# Side-chain replacements in an antibody Fv against a winged helix-turn-helix protein

The target was a winged helix-turn-helix domain-containing protein from the TACK group.

Target sequence: MMEPYRILVILRYANALDEKRALSMKEIADYLRLDYNIVKKIVEKLYGEEMIFFDGERVWLSPKGFLSALKSYS

Starting heavy chain (HC) and light chain (LC), each numbered sequentially: VH: EVQLVESGGGLVQPGGSLRLSCAASGFTLNKAIIHWVRQAPGKGLEWVASIALILGTTYYADSVKGRFTISADTSKNTAYLQMNSLRAEDTAVYYCARDYGPSLAYWGQGTLVTVSS VL: DIQMTQSPSSLSASVGDRVTITCRASQRVLYYYSNAWYQQKPGKAPKLLIYSASTLPSGVPSRFSGSRSGTDFTLTISSLQPEDFATYYCQQIYGPKSRTFGQGTKVEIK

The predicted pose of the binder on its target:
């Protein structure tokens, strides 16, 4: 599974649909057991693709990212 | 207290260059997204550029792409807008603003750039 | 690119009036995308008034409200006060480059 999709899935499970439930990049890195700098690169990609909203530290799903995260996981 | 202070505006001839500064206090630039928004005299607001410093990414409006460069110096907690090949239509008050999920909650006072012969 | 069209471009009103400003997006938008309203007084920077279409930041008076229906976003001032004479801008935000402002609505005292 691609690492960017894993981030979308954990945001969906966390119900991170607004800034109040947003996850920090450090929280994402800890949960996925990824290097923080790898998470930053993935967040850069997802932000540029409009899959997430980003405030400089915290991440939550955009509508596009939400629909993508609805695929296939249970 | 969050504050943003712009400087570097002035009068410049068409084709000239200026560098604007946005000094931030009350927060670390590394934890923010900084935007430049301009307002031509008597006109509305136009987003110009943004930088997400922690990601190392920059974004530009089509009207300024290739001519303007947004950057930052974390040691000075200051963002910059380098404006090259200036045109009369670039005449505006330039504001820097901090993105706060994803609205522009904090704004500086603005600095005037006039591009005229 | 999404364009935002505000109406009216200006209006005159008296203290105590109910004022309604509409901002229309040029394309259908997903309901999770952010919409914001800003207030700007002459010679001053804009101030965030409404975010997420209907949420008031701390310190914004309750006479301000926002709503959304399809491509239309509405700012309402239930009882206009002397300090509310300003220009109001909507903004639609869809991503890092998708940050479109409306052209503004000037509210003047009658």
């Amino acid at each position: 599974m691609m690492e960017p999709y894993r981030i979308l899935v954990i945001l969906r499970y966390a119900n991170a649909l607004d800034e109040k439930r947003a996850l920090s990049m450090k929280e994402i890195a800890d949960y996925l057991r990824l290097d923080y700098n790898i998470v930053k690169k993935i967040v850069e990609k997802l932000y540029g693709e409009e899959m997430i909203f980003f405030d400089g530290e915290r991440v939550w799903l955009s509508p596009k990212g939400f629909l993508s995260a609805l695929k296939s996981y249970s | 207290e969050v504050q943003l202070v712009e400087s570097g505006g002035g009068l410049v001839q068409p084709g000239g260059s200026l560098r604007l500064s946005c000094a931030a206090s009350g927060f670390t630039l590394n934890k923010a997204i900084i935007h430049w928004v301009r307002q031509a005299p008597g006109k509305g607001l136009e987003w110009v550029a943004s930088i997400a410093l922690i990601l190392g990414t920059t974004y530009y409006a089509d009207s300024v792409k290739g001519r303007f460069t947004i950057s930052a110096d974390t040691s000075k907690n200051t963002a910059y807008l380098q404006m090259n090949s200036l045109r009369a239509e670039d005449t505006a008050v330039y504001y820097c603003a901090r993105d706060y999920g994803p609205s522009l909650a904090y704004w500086g006072q603005g600095t005037l750039v006039t591009v005229s012969s | 690119d999404i364009q935002m069209t505000q109406s009216p471009s200006s209006l005159s009103a008296s203290v105590g009036d109910r004022v309604t400003i509409t901002c229309r997006a040029s394309q259908r938008v997903l309901y999770y995308y952010s919409n914001a309203w800003y207030q700007q007084k002459p010679g001053k920077a804009p101030k965030l008034l409404i975010y997420s279409a209907s949420t008031l930041p701390s310190g914004v008076p309750s006479r301000f409200s926002g709503s959304r229906s399809g491509t239309d976003f509405t700012l309402t001032i239930s009882s206009l006060q002397p300090e509310d004479f300003a220009t109001y801008y909507c903004q639609q935000i869809y991503g890092p480059k998708s940050r479109t402002f409306g052209q503004g609505t000037k509210v003047e005292i009658k």

All structures and effects on binding here came from computational prediction, and none was measured.

## LC G95L

LC G95, in CDR-L3, only grazed target E50. Leucine here reduced predicted target engagement relative to the starting design, which remained the parent. The mutant could not be placed reliably, perhaps because this loop needs glycine's small size or backbone freedom.

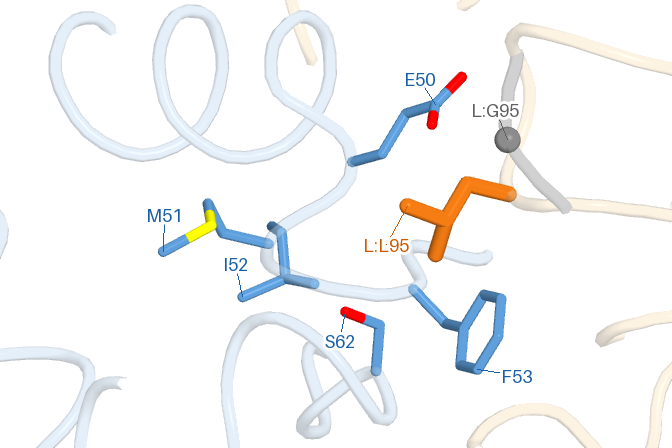
LC G95L overlaid on the parent's pose near target E50 and F53, with the old side chain gray, the new one orange and target residues blue. Here and below, any dashes link polar atoms that lie close in one sampled model; some don't hold up in repeat predictions, and the text doesn't count them.

## HC Y59H + LC Y32R

HC Y59, in CDR-H2, lay against target Y47, while LC Y32, in CDR-L1, had no stable partner. The modeled complex suggested that the pair loosened binding, and it was dropped. No dependable pose emerged. Histidine offers less ring surface than tyrosine, but the arginine could equally have been responsible.

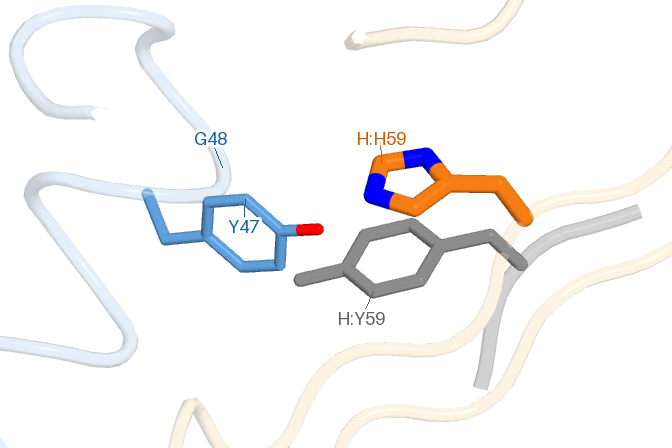
HC Y59H overlaid on the parent's pose beside target Y47 and G48.

## HC A32L

HC A32, in CDR-H1, brushed target D55 and G56. According to the prediction, the leucine mutant bound worse than the parent, which was retained. Its placement was uncertain; a larger side chain may not fit beside this target loop.

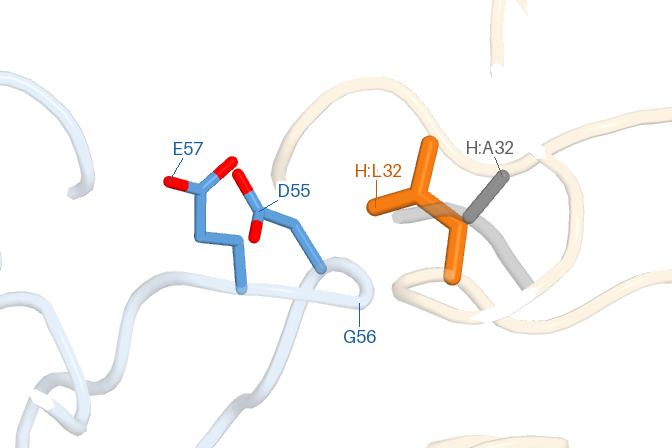
HC A32L overlaid on the parent's pose near target D55, G56 and E57.

## LC G95P

This replacement put proline at the glycine skirting target E50. Carrying it, the binder was predicted to bind worse, so glycine stayed. Again there was no trustworthy pose. Leucine and proline both add bulk and restrict the backbone, and either effect might disturb CDR-L3.

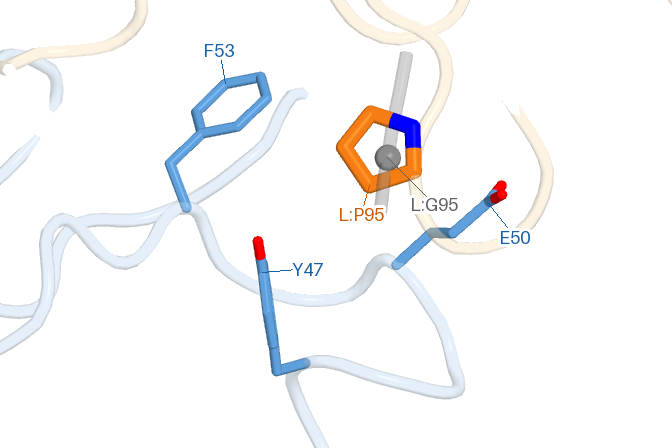
LC G95P overlaid on the parent's pose near target Y47, E50 and F53.

## HC Y59F + LC Y33E

HC Y59 rested on target Y47, and LC Y33, in CDR-L1, on target F53 and P63. With both replaced, predicted binding stayed about level, and the parent was kept. The pose changed, however: HC F59 met target Y13 and Y31, and LC E33 had no lasting contact. The tie therefore said little about whether the original site tolerates either replacement.

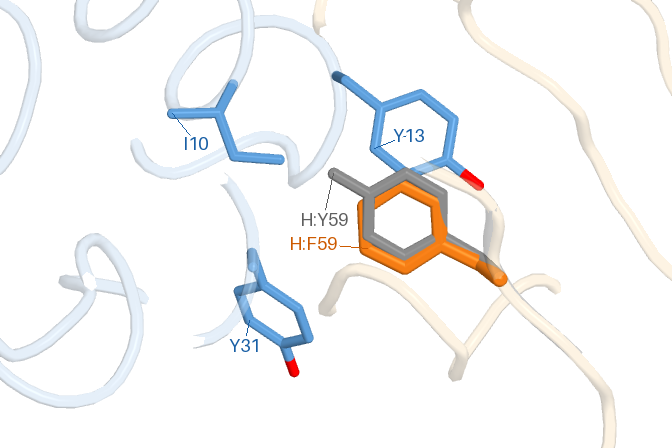
HC Y59F near target I10, Y13 and Y31, with the parent overlaid on the mutant's pose.

## HC I33V + LC Y32G

HC I33, in CDR-H1, contacted target Y47, F54 and D55, whereas LC Y32 made no consistent contact. In silico, the double mutant's affinity improved, and it became the parent.

HC V33 kept target F54 and D55 but gave up Y47, which HC L55 now reached. LC G32 still had no steady partner, and LC R99 lost its hydrogen bond to target Y47. Trimming bulk may have let the loops settle differently, though neither replacement can be credited alone.

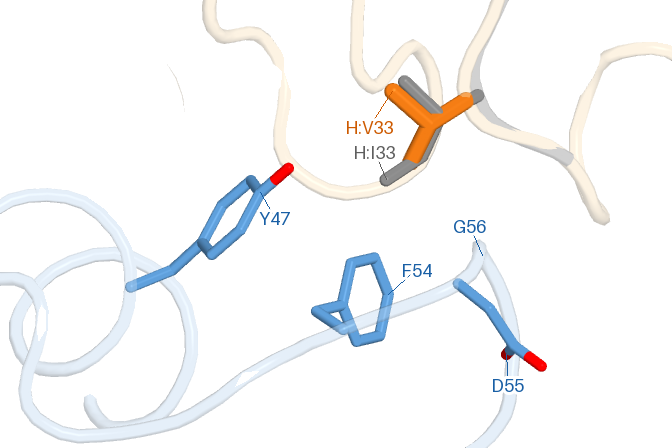
HC I33V with target Y47, F54, D55 and G56.

## HC G101R

HC G101, in CDR-H3, lightly touched target E19, D55, R58 and W60. Arginine sharply reduced predicted engagement and was discarded. The complex could not be modeled with confidence. Nearby acids might seem to invite a positive charge, but there was probably too little room for it.

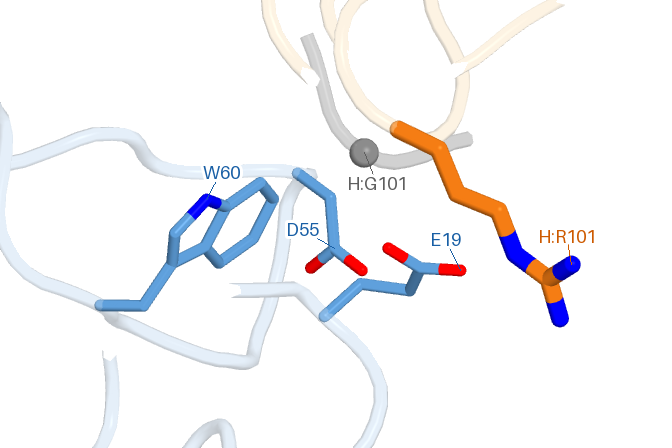
HC G101R with target E19, D55 and W60.

## LC Y31F

LC Y31, in CDR-L1, sat against target P63. The modeled complex suggested essentially unchanged binding with phenylalanine, so the parent stood. The new ring kept that contact, implying that the hydroxyl contributed little.

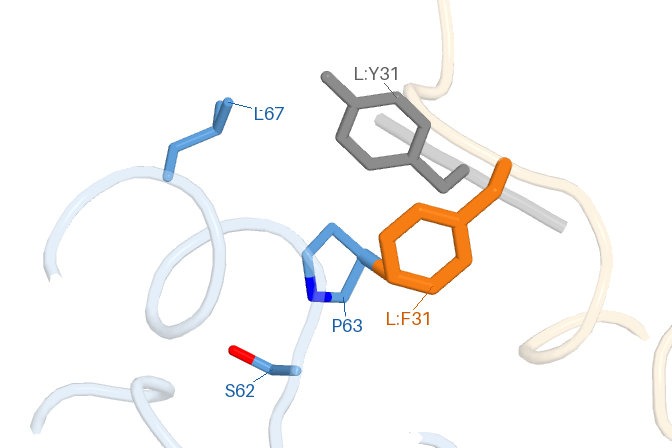
LC Y31F with target S62, P63 and L67.

## LC Y94L

LC Y94, in CDR-L3, made glancing contact with target E50 and F53. According to the prediction, the leucine mutant bound better, and it became the parent.

Leucine lightly touched the same residues plus target S62 and P63. LC S98 gained a backbone hydrogen bond to target E50, while LC Y51 lost contact with target E19. A medium-sized hydrophobic side chain may have seated the loop better than the bulky ring.

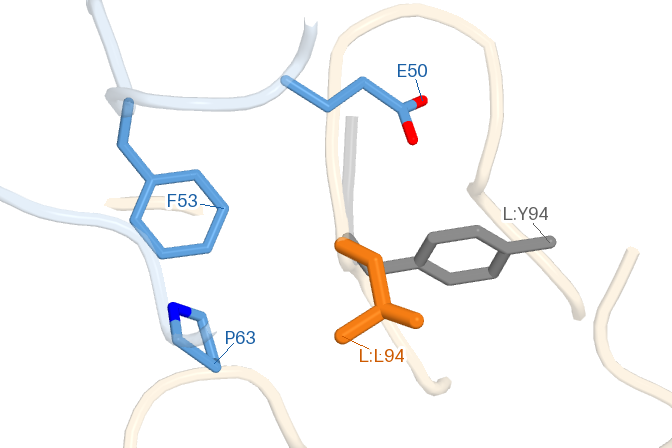
LC Y94L with target E50, F53 and P63.

## LC K97R

LC K97, also in CDR-L3, just reached target E50. Carrying arginine, the binder was predicted to bind like the parent, and lysine was kept. Arginine hydrogen-bonded to the backbone of target G48 and formed a backbone hydrogen bond with target E50. Such bonds may gain little when they merely replace bonds to water.

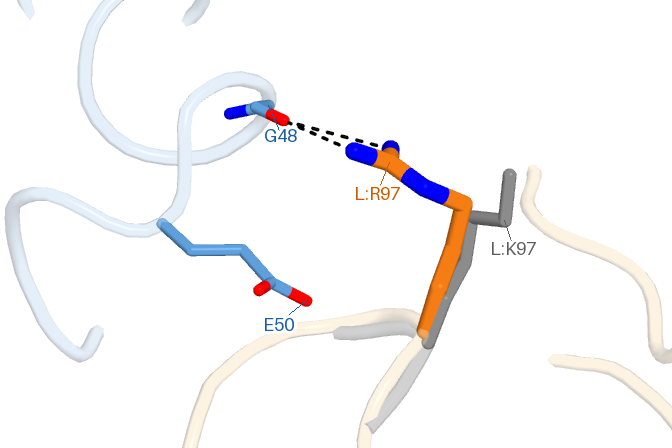
LC K97R with target G48 and E50.

## HC L55V

HC L55, in CDR-H2, nestled among target M25, V43, E44, Y47 and F54. Given valine, predicted binding dropped steeply, and leucine stayed. No convincing pose remained. Valine is shorter and branches nearer the backbone, so it probably could not fill this largely hydrophobic patch.

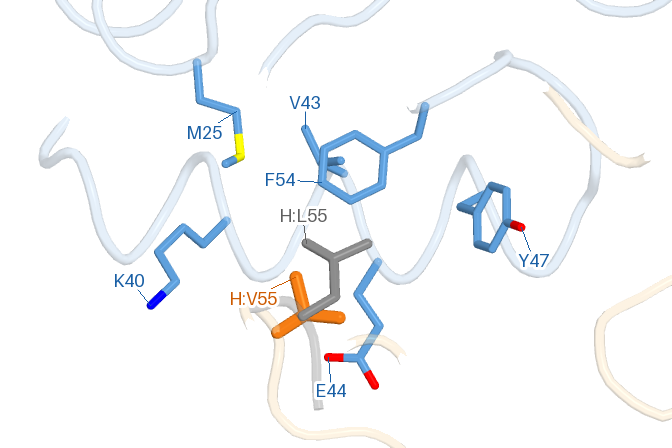
HC L55V with target M25, V43, E44, Y47 and F54.

## HC D99F

HC D99, in CDR-H3, pressed against target D55, another acid. In silico, the phenylalanine mutant's affinity improved, making it the new parent.

The ring contacted target F54, D55 and W60, while HC P102 traded target W60 for E19. The likely benefit was exchanging a repulsive charge for a nonpolar group beside two aromatic residues.

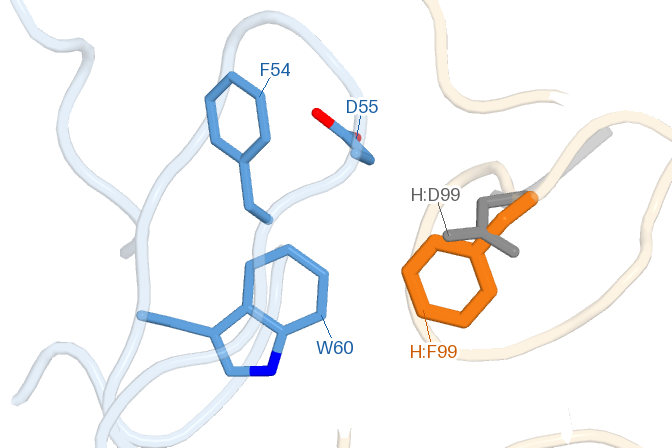
HC D99F with target F54, D55 and W60.

## HC I54K

HC I54, in CDR-H2, leaned on target M25 and F54. Lysine gave predicted engagement comparable to the parent's and was not adopted. It kept target M25, lost F54 and made a backbone hydrogen bond to K40. Its hydrocarbon stem may have partly substituted for isoleucine.

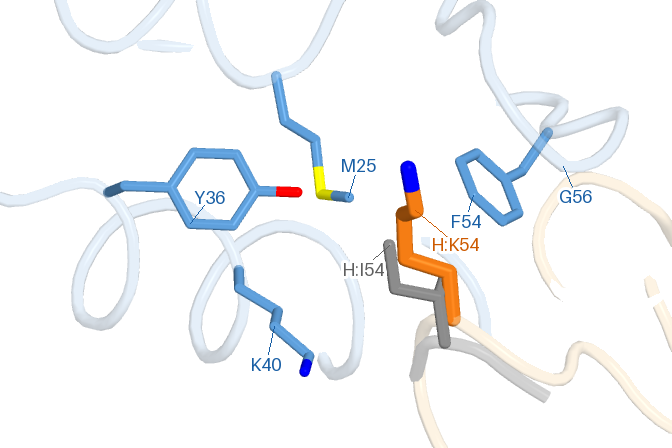
HC I54K with target M25, K40 and F54.

## HC L55K + HC G101A

HC L55 occupied the patch around target V43 and F54, and HC G101 skimmed target E19, D55, R58 and W60. The modeled complex suggested much looser binding, so neither replacement was kept. No reliable pose was found. Burying a charge at HC 55 or crowding HC 101 would each fit the earlier single mutants, but their contributions could not be separated.

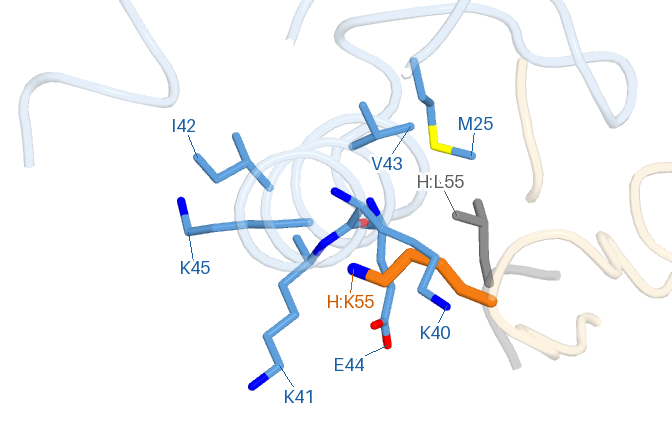
HC L55K overlaid on the parent's pose near target M25, K40, V43 and E44.

## LC P96L

LC P96, in CDR-L3, lay against target Y47 and E50. According to the prediction, the leucine mutant bound worse, and proline was retained. Leucine held no steady contact with the target, suggesting that proline's rigid ring had shaped the loop as well as touching the surface.

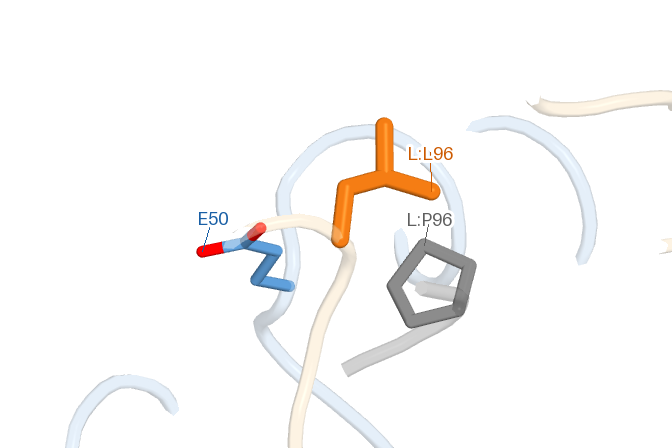
LC P96L near target E50, with the parent overlaid on the mutant's pose.

## HC F99L

HC F99 contacted target F54, D55 and W60. Carrying leucine, the binder was expected to bind about like the parent, so phenylalanine stayed. Leucine kept only target D55, while HC G101 gained a backbone hydrogen bond to that residue. Removing the original acid may thus have mattered more than adding a ring.

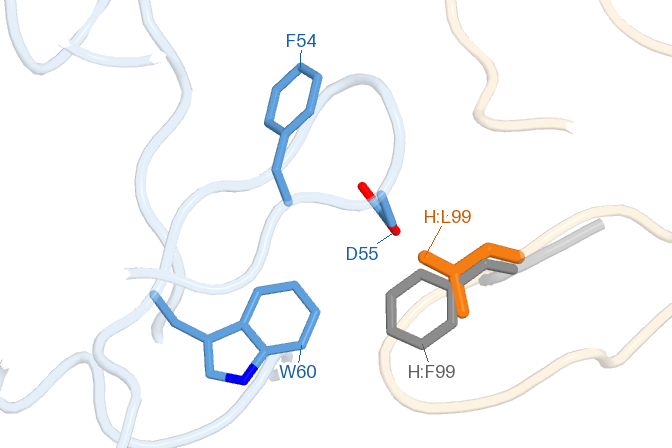
HC F99L with target F54, D55 and W60.

## LC L94G

LC L94 touched target E50 and F53 only lightly. Given glycine, predicted binding fell sharply, and the parent was kept. The mutant had no dependable pose. Such slight contacts do not explain the loss; leucine may instead have supported the shape of CDR-L3.

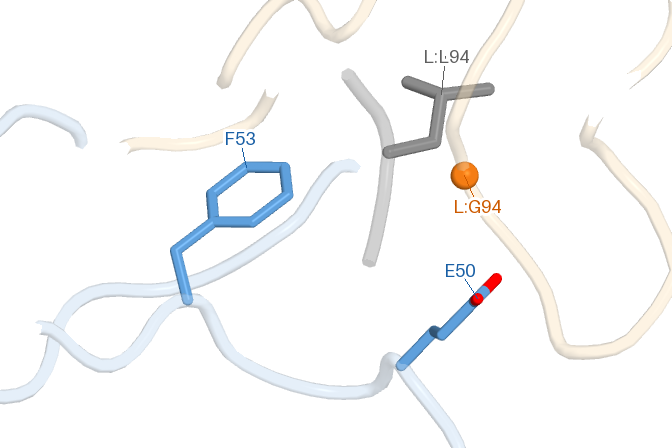
LC L94G with target E50 and F53.

## The final design

The best design carried HC I33V + HC D99F + LC Y32G + LC Y94L. It was predicted to bind far better than the starting design, with a confidently modeled interface.

Final sequence: VH: EVQLVESGGGLVQPGGSLRLSCAASGFTLNKAVIHWVRQAPGKGLEWVASIALILGTTYYADSVKGRFTISADTSKNTAYLQMNSLRAEDTAVYYCARFYGPSLAYWGQGTLVTVSS VL: DIQMTQSPSSLSASVGDRVTITCRASQRVLYGYSNAWYQQKPGKAPKLLIYSASTLPSGVPSRFSGSRSGTDFTLTISSLQPEDFATYYCQQILGPKSRTFGQGTKVEIK

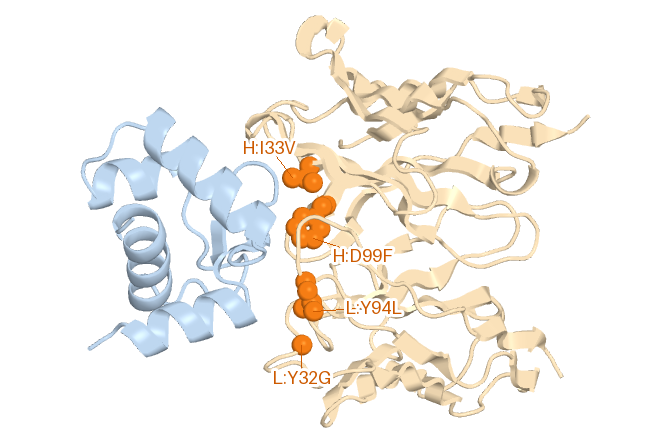
The whole final complex, with the target pale blue, the binder pale orange and side chains that differ from the start as orange spheres.

## What this target wants from a binder

The predictions favored hydrophobic coverage of target F54 and its surroundings, supplied by HC V33, A52, I54, L55 and F99. HC 55 needed leucine's reach toward target M25, V43 and Y47, whereas HC 54 tolerated lysine. Beside target D55, HC 99 did better with a nonpolar side chain, aromatic or aliphatic, than with an acid.

Target Y47 was covered by HC L55, HC Y59 and LC P96, and target P63 by LC 31, where either tyrosine or phenylalanine served. Near target E50 and F53, the models preferred leucine, glycine and proline at LC 94, 95 and 96, probably for loop shape.

The predictions argued against bulk at HC A32, HC G101 and LC G95, against shortening HC L55, and against removing the side chain of LC L94. Extra hydrogen bonds from LC 97 brought no clear predicted gain.